Side-chain swaps in a nanobody modelled against a bacterial DUF433 domain-containing protein

Target, a bacterial DUF433 domain-containing protein: MTSIVRIVHSDPDILGGTPVFVGTRVPIRTLLDYLETGDSLNVFLEHFPSVSREQAIAVTVISL

Starting nanobody, numbered sequentially along the chain: QVQLQESGGGLVQAGGSLRLSCAASERISRALAMGWFRQGPGKEREFAAAINSFDGSTYYADSVKGRFTISRDNDKNTVYLQMNSLKPDDTAVYYCAAGPLVDDDSGLEDSLVIYWGQGTQVTVSS

Predicted starting complex, target first:
Amino acid sequence: MTSIVRIVHSDPDILGGTPVFVGTRVPIRTLLDYLETGDSLNVFLEHFPSVSREQAIAVTVISL
Amino acid sequence: QVQLQESGGGLVQAGGSLRLSCAASERISRALAMGWFRQGPGKEREFAAAINSFDGSTYYADSVKGRFTISRDNDKNTVYLQMNSLKPDDTAVYYCAAGPLVDDDSGLEDSLVIYWGQGTQVTVSS
């Protein structure tokens, strides 16, 4: 539970409350969409450099 | 490295039509949408239209609904913006863009766009 609060953030002023990686405007669902459509984690991180590798890995562990 | 190239801009009389094209140098990730932003004189850049690369769903700003139609040709990595019933207020630089959709009801978000085109000028005269 505590890990989710430290990794994912929802704020009505950020994309209407869409869950994002803490400290970014990048939706959590965007990472999942990349992986589901066959793009690698590395491609995701290149496209969204505000997200750290550690944040992305943590979300996949918690969400799966 | 993906490059987006717009074409089809120009001068047109009010009530007229114009078709913009945007060709991607290679296939865009299926997790992304392609679409258009526009920036009128003295205004902020605003979303106009997008099409989801995965399922073909379309999204339009209220100011263009019913007048603009976005479509795609997956074989050519190209999206098109058919602009009908043009008004002087449609005068803007139109930018092709690719990025994620935030949710099922919204179009592209400017701050999340990964690839931008150079822009093509559309001028609608009265």
């Amino acid at each position: 539970m505590t890990s989710i609060v430290r990794i994912v953030h929802s704020d009505p002023d950020i994309l209407g409350g869409t869950p994002v990686f803490v400290g970014t405007r990048v939706p959590i669902r965007t990472l999942l969409d990349y992986l589901e459509t066959g793009d690698s984690l590395n491609v995701f991180l290149e496209h969204f450099p505000s997200v750290s590798r550690e944040q992305a890995i943590a979300v996949t562990v918690i969400s799966l | 490295q993906v490059q987006l190239q717009e074409s089809g801009g120009g001068l047109v009389q009010a009530g007229g039509s114009l078709r913009l094209s945007c060709a991607a140098s290679e296939r865009i990730s299926r997790a992304l949408a392609m679409g258009w932003f526009r920036q009128g004189p003295g205004k902020e850049r605003e979303f106009a239209a997008a099409i989801n690369s995965f399922d073909g769903s379309t999204y339009y700003a209220d100011s263009v609904k019913g007048r603009f139609t976005i479509s795609r040709d997956n074989d050519k990595n190209t999206v098109y913006l058919q602009m009908n019933s043009l008004k002087p207020d449609d005068t803007a630089v139109y930018y092709c863009a690719a990025g994620p959709l935030v949710d099922d009801d919204s179009g592209l978000e400017d701050s999340l766009v990964i690839y931008w085109g150079q822009g093509t000028q559309v001028t609608v005269s009265s």

None of these binders has been made or assayed, and all structures and effects on binding are predictions.

Step 1 applies R30G+D103N+E109D to the starting design, the initial reference. Binder R30, in CDR1, rests on target T37 and hydrogen-bonds to its backbone. In CDR3, D103 grazes target T18 and R29, while E109 touches L15 and forms a salt bridge with R25. The calculation favors the variant, which becomes the reference. D109 keeps the glutamate's contacts, and binder S111 now leans on target R25. G30 and N103 hardly reach the target, and binder D104 loses its salt bridge to target R29. The shorter acid may fit more neatly beside R25, but no single swap can be credited.

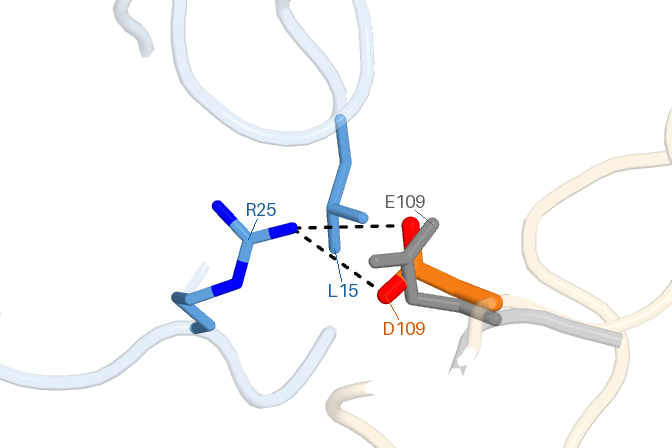
E109D beside target L15 and R25, with the old side chain gray, the new one orange and target residues blue. Dashes in these pictures mark polar contacts in a single prediction; only those that persist from model to model count as bonds in the text.

Step 2 makes S29T+D109L+L112I. Binder S29 hydrogen-bonds to target D39, D109 contacts L15 and R25, and L112 lies across L15, V26 and P27. By the model, this variant is far less likely to bind, and it is dropped. No reliable complex emerges, so there are no new contacts to inspect. Removing the charge that faces target R25 is a plausible cause, although the β-branched replacements could also fit poorly.

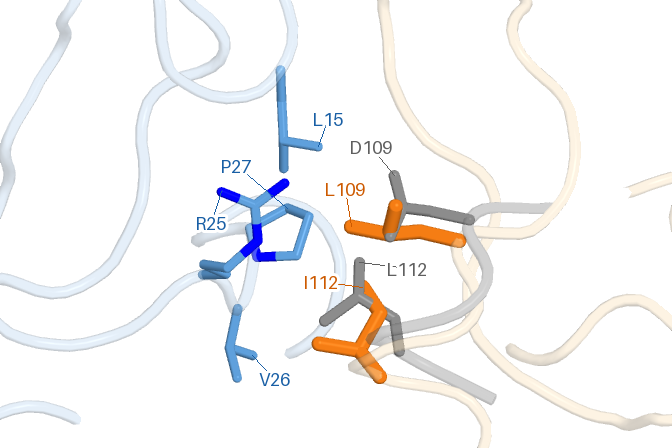
L112I and D109L with target L15, R25, V26 and P27.

Step 3 tries S29E+L32I+V102M, changing the binder serine bonded to target D39, the CDR1 leucine against Y34 and the CDR3 valine against L15. The modelled interaction gets much weaker, and the reference stands. E29 turns to target V43, while I32 and M102 make only glancing contact. Binder G30 gains a backbone hydrogen bond to D39, but Y115 loses its bond to H47. Loosened hydrophobic packing and an added acid near target D39 may both contribute.

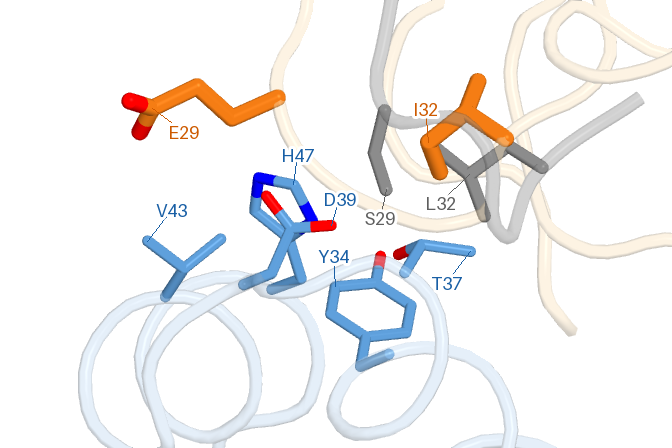
S29E and L32I with target Y34, T37, D39, V43 and H47.

Step 4 introduces P100T+N103T+I114F in CDR3. Binder P100 sits against target T30 and F48, N103 brushes T18, and I114 meets H47 and F48. The combination is computed to be strongly unfavorable and is discarded. The model cannot place it with confidence. Both of the binder's contacts with target F48 change at once, so losing the rigid proline or crowding the site with a phenyl ring could be responsible.

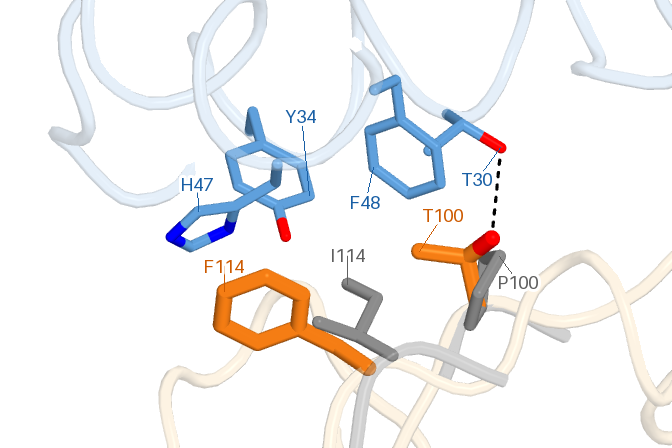
I114F and P100T with target T30, Y34, H47 and F48.

Step 5 combines G30K+I114L. Binder G30 only skims target T37 and D39, whereas I114 rests on H47 and F48. The pair is expected to enhance affinity and is carried forward. K30 lies against target T37, and L114 keeps the isoleucine's partners. Elsewhere in the binder, F54 of CDR2 reaches T37 and D104 regains its salt bridge to target R29, though Y115 lets go of H47. Better coverage of T37 may explain the gain, but leucine's different shape could matter too.

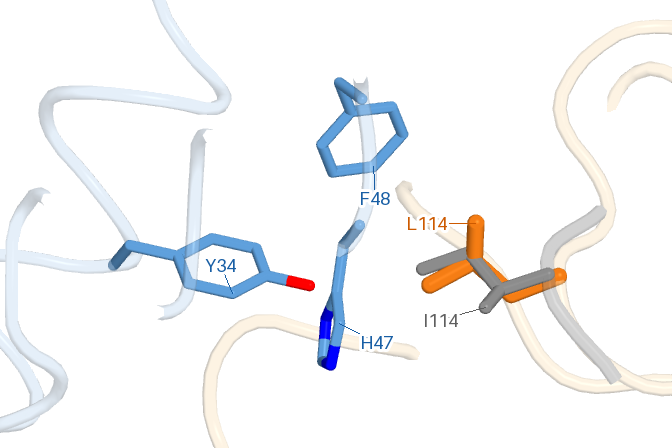
I114L with target Y34, H47 and F48.

Step 6 makes A31L+D104F. Binder A31 fits against target D33 and Y34, and D104 pairs with target R29. The calculation heavily disfavors these swaps, and neither is kept. It yields no trustworthy binding mode. Leucine may be too large for the space alanine occupies on the target helix, and phenylalanine cannot form the salt bridge.

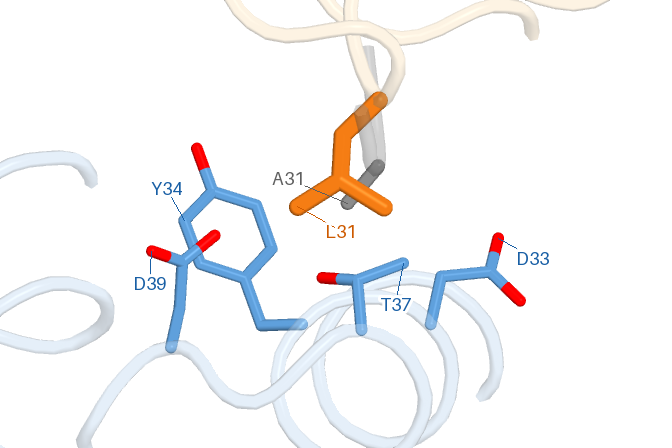
A31L with target D33, Y34, T37 and D39.

Step 7 tests D109L alone, replacing the binder aspartate that touches target L15 and pairs with R25. The swap is expected to reduce affinity sharply and is rejected. L109 still touches L15, but the salt bridge is gone, binder S111 loses its hydrogen bond and packing with R25, and L112 leaves L15. The acid therefore appears to organize this stretch of CDR3 around the target arginine. This swap could by itself account for step 2.

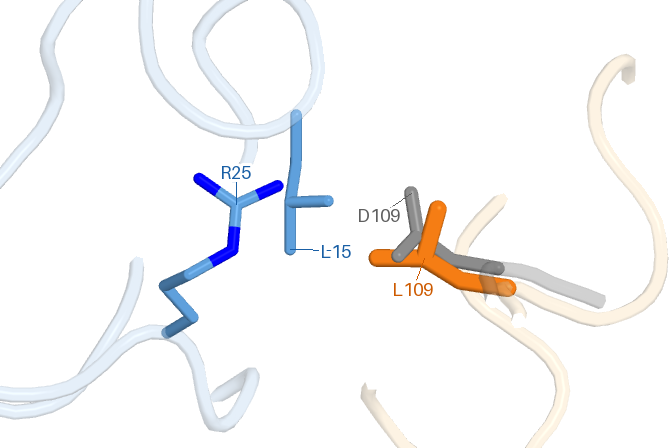
D109L with target L15 and R25.

Step 8 is the single swap S29L, at the binder serine that hydrogen-bonds to target D39. The modelled interaction gets stronger, and this design takes over as the reference. L29 nestles against target Y34 and D39, while binder L112 gives up contact with L15 and R25. Burying a nonpolar side chain against the tyrosine ring seems to be worth more than the serine's hydrogen bond, for which water can compete.

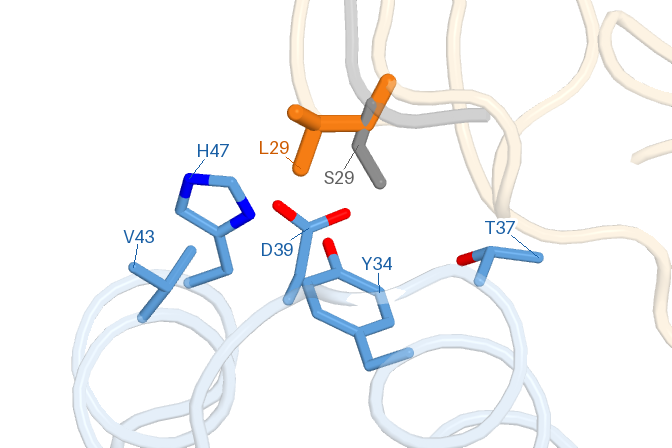
S29L with target Y34, T37, D39, V43 and H47.

Step 9 pairs K30G+S111N. Binder K30 rests on target T37, and S111 both touches and hydrogen-bonds to R25. The result is computed to be unfavorable, leaving the reference in place. G30 and N111 scarcely reach those partners, although binder A31 gains a backbone hydrogen bond to T37. That bond apparently does not make up for the lost contacts, and asparagine may be too long to reproduce the serine's geometry.

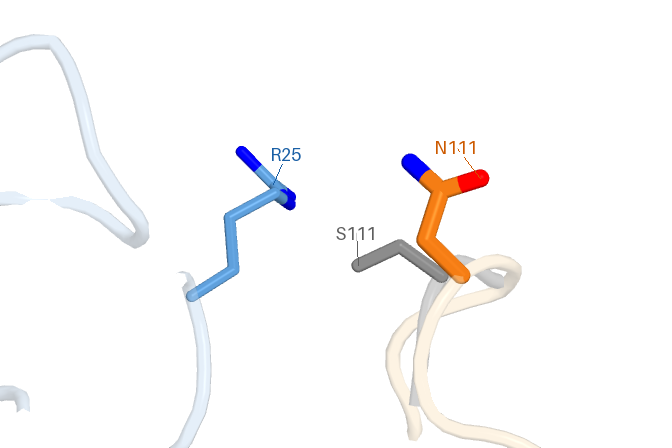
S111N with target R25.

Step 10 makes L29R+L114P. Binder L29 lies against target Y34 and D39, and L114 against H47 and F48. The model rates the variant much less likely to bind, so it is set aside. The new arginine forms a salt bridge with target D39 and touches V43, but leaves Y34. P114 retains only H47, and binder V102 loses T18. Binder Y115 returns to H47, yet the added polar contacts seem not to offset lost aromatic packing or a possible distortion of CDR3 by proline.

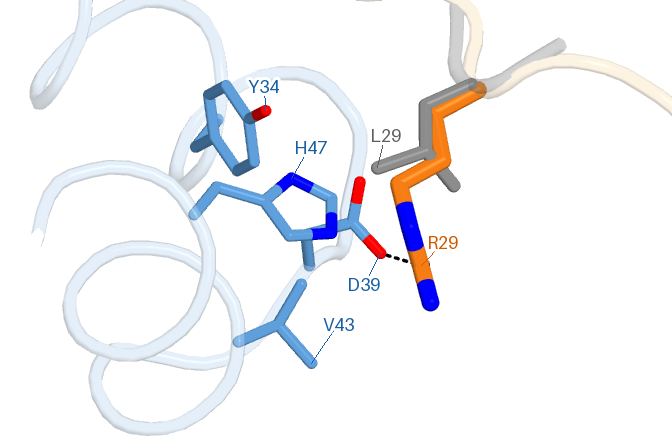
L29R with target Y34, D39, V43 and H47.

Step 11 applies L29N+A31L+D104E. Binder L29 and A31 share target Y34 and touch D39 and D33, respectively, while D104 pairs with target R29. A large drop in affinity is predicted, and the reference is unchanged. No dependable bound arrangement is found. Since glutamate preserves the charge, suspicion falls more on the polar residue at 29 and the added bulk at 31, though the longer acid is not cleared.

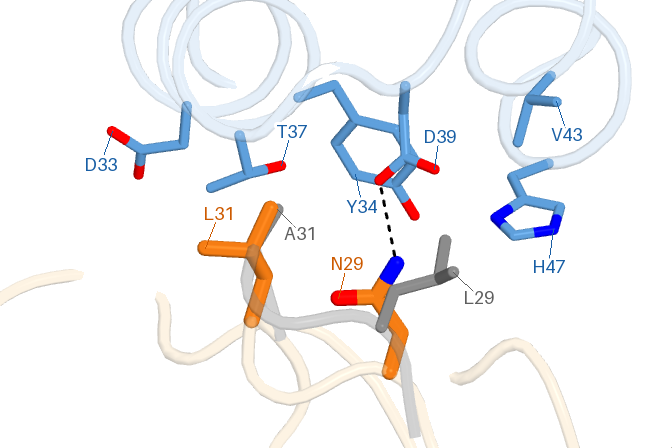
A31L and L29N with target D33, Y34, T37, D39, V43 and H47.

Step 12 brings in V102F+D109Y. Binder V102 contacts target L15 and T18, and D109 contacts L15 and R25. These swaps are strongly disfavored by the calculation and go no further. The variant's position on the target is uncertain. As in step 7, R25 is denied its acidic partner, and the aromatic rings may also crowd the target loop around L15.

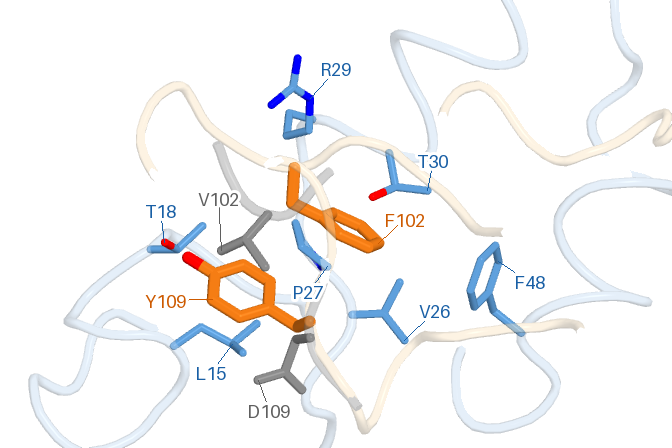
V102F and D109Y, with the variant laid onto the reference pose, near target L15, T18, V26, P27, R29, T30 and F48.

Step 13 makes S111L+L112T. Binder S111 hydrogen-bonds to target R25, and L112 covers V26 and P27. The modelled interaction weakens greatly, and the pair is not retained. Both new side chains touch R25, but the hydrogen bond and the contacts with V26 and P27 disappear. This suggests that the target loop prefers the original order, a small polar residue followed by a larger nonpolar one.

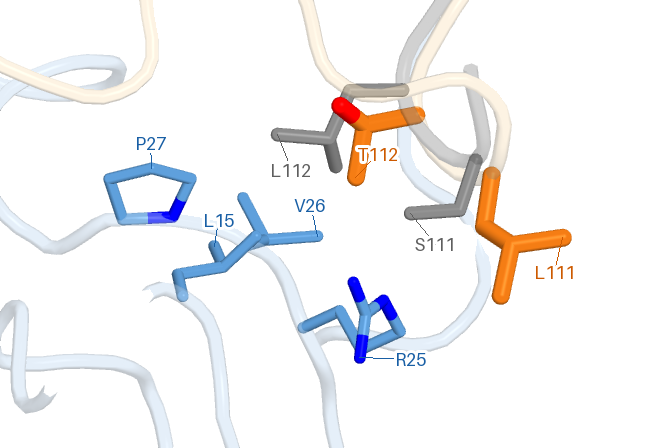
L112T and S111L with target L15, R25, V26 and P27.

Step 14 tries K30Y+A31L+L114V. Binder K30 touches target T37, A31 meets D33 and Y34, and L114 meets H47 and F48. The set is computed to be highly unfavorable and is abandoned. Y30 and V114 keep their predecessors' partners, but L31 trades D33 for T37 and the nanobody shifts on the target. Binder L32 loses Y34, and V102 loses T18. Extra bulk in CDR1 may be levering the binder out of position.

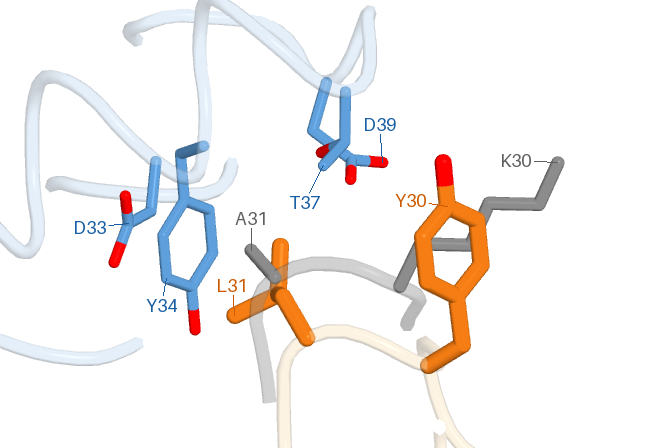
A31L and K30Y with target D33, Y34, T37 and D39.

Step 15 combines K30L+P100V+D104Y. Binder K30 rests on target T37, P100 on T30 and F48, and D104 pairs with target R29. Binding becomes far less likely by the model, and the reference holds. No credible complex is obtained. As in step 4 the proline is lost, and as in step 6 an aromatic ring replaces the acid, so either could underlie the result.

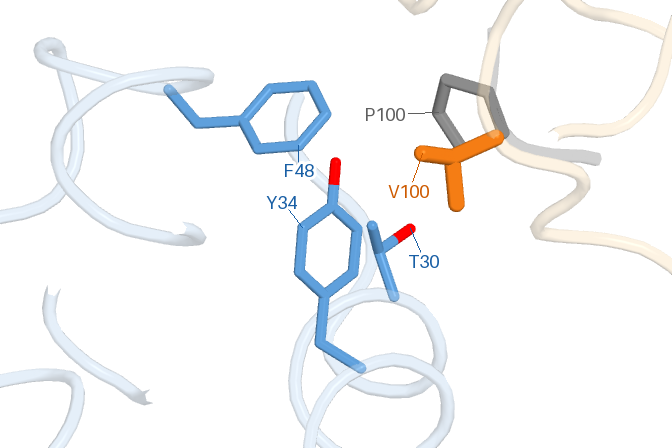
P100V, with the variant laid onto the reference pose, near target T30, Y34 and F48.

Step 16 introduces A31M+L32F+F54V. Binder A31 touches target D33 and Y34, L32 touches Y34, and F54 touches T37. Affinity is expected to fall steeply, and the swaps are discarded. M31 and F32 still meet Y34, but V54 has no lasting target contact, and binder L29 and K30 lose their partners. Binder R27 gains a salt bridge to target D39. The larger side chains probably rearrange CDR1 at the expense of its fit to the helix.

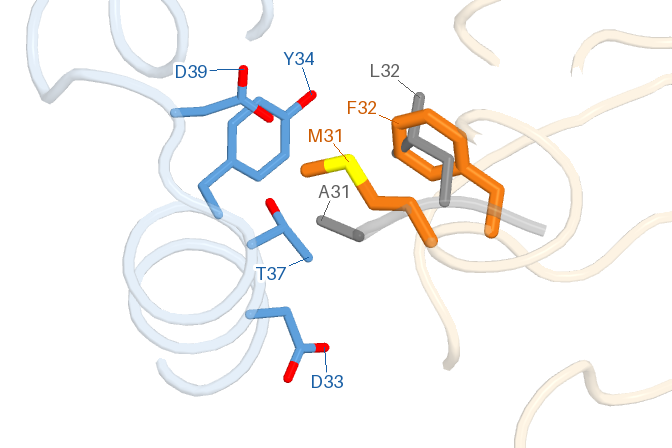
A31M and L32F with target D33, Y34, T37 and D39.

Step 17 makes L29K+F54N+N103Y. Binder L29 contacts target Y34 and D39, F54 contacts T37, and N103 now hydrogen-bonds to T18 and, through backbone, to target R29. The computed interaction is essentially unchanged, so the reference is kept. K29 forms a salt bridge with D39 and touches H47, while Y103 lies along target R29 and hydrogen-bonds to D33. N54 only brushes T37, and binder V102 loses T18. Gains and losses may roughly cancel.

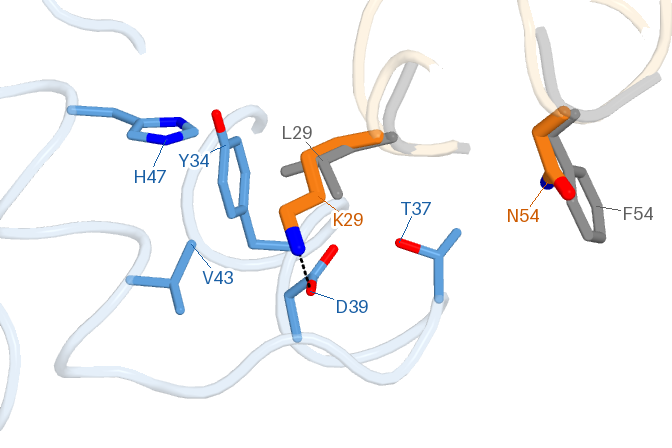
L29K and F54N with target Y34, T37, D39, V43 and H47.

Step 18 applies L29S+V102E+L114D. Binder L29 lies against target Y34 and D39, V102 against L15 and T18, and L114 against H47 and F48. The calculation disfavors the variant by a wide margin, and it is not adopted. Its placement remains unresolved. Serine at 29 was accommodated earlier, so the likelier problem is placing acids against the hydrophobic target residues L15 and F48.

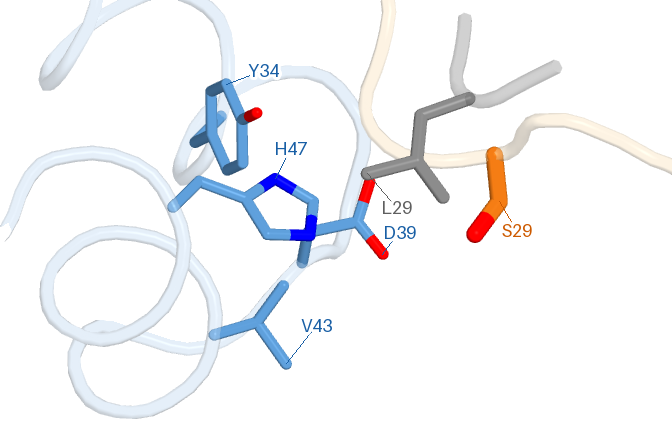
L29S, with the variant laid onto the reference pose, near target Y34, D39, V43 and H47.

The best design is that of step 8, which carries S29L+R30K+D103N+E109D+I114L. It has a confidently modelled interface and is predicted to bind much better than the start.

Its sequence is: QVQLQESGGGLVQAGGSLRLSCAASERILKALAMGWFRQGPGKEREFAAAINSFDGSTYYADSVKGRFTISRDNDKNTVYLQMNSLKPDDTAVYYCAAGPLVNDDSGLDDSLVLYWGQGTQVTVSS

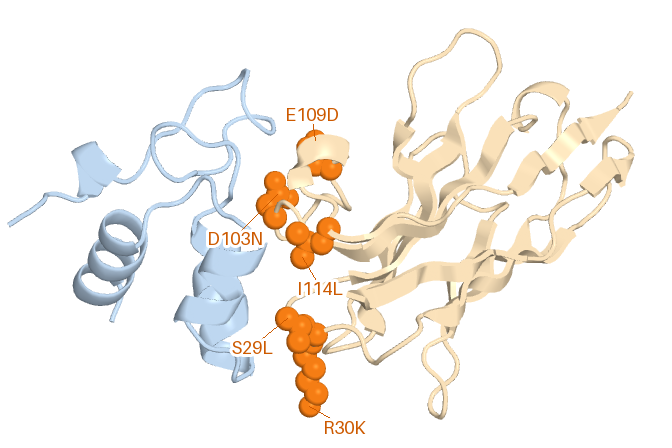
The whole final complex, with the target pale blue, the binder pale orange and side chains that differ from the start as orange spheres.

The predictions favor close, mostly nonpolar packing on the target's helices, together with acids facing its arginines. The clearest evidence comes from single swaps: leucine is favored over serine at binder position 29, beside target Y34, and aspartate is strongly favored over leucine at 109, opposite target R25.

The other preferences are inferred from combined swaps. In CDR1, the model favors a long side chain such as K30 on target T37, a small A31 against D33 and Y34, and L32 on Y34. In CDR3, it favors compact nonpolar residues: P100 and L114 around target F48, V102 on L15 and T18, and L112 on V26 and P27. Binder S111 supplies a small hydrogen-bonding partner for target R25, and D104 an acid for target R29. Positions 54 and 103 appear more tolerant, as does position 29 toward lysine.

The predictions argue against removing the acid at binder position 109, enlarging 31, replacing the proline at 100, and putting charges or aromatic rings at 102 or 114. A new salt bridge to target D39 brings no computed gain in any variant that forms one, and each of those variants also gives up packing on Y34.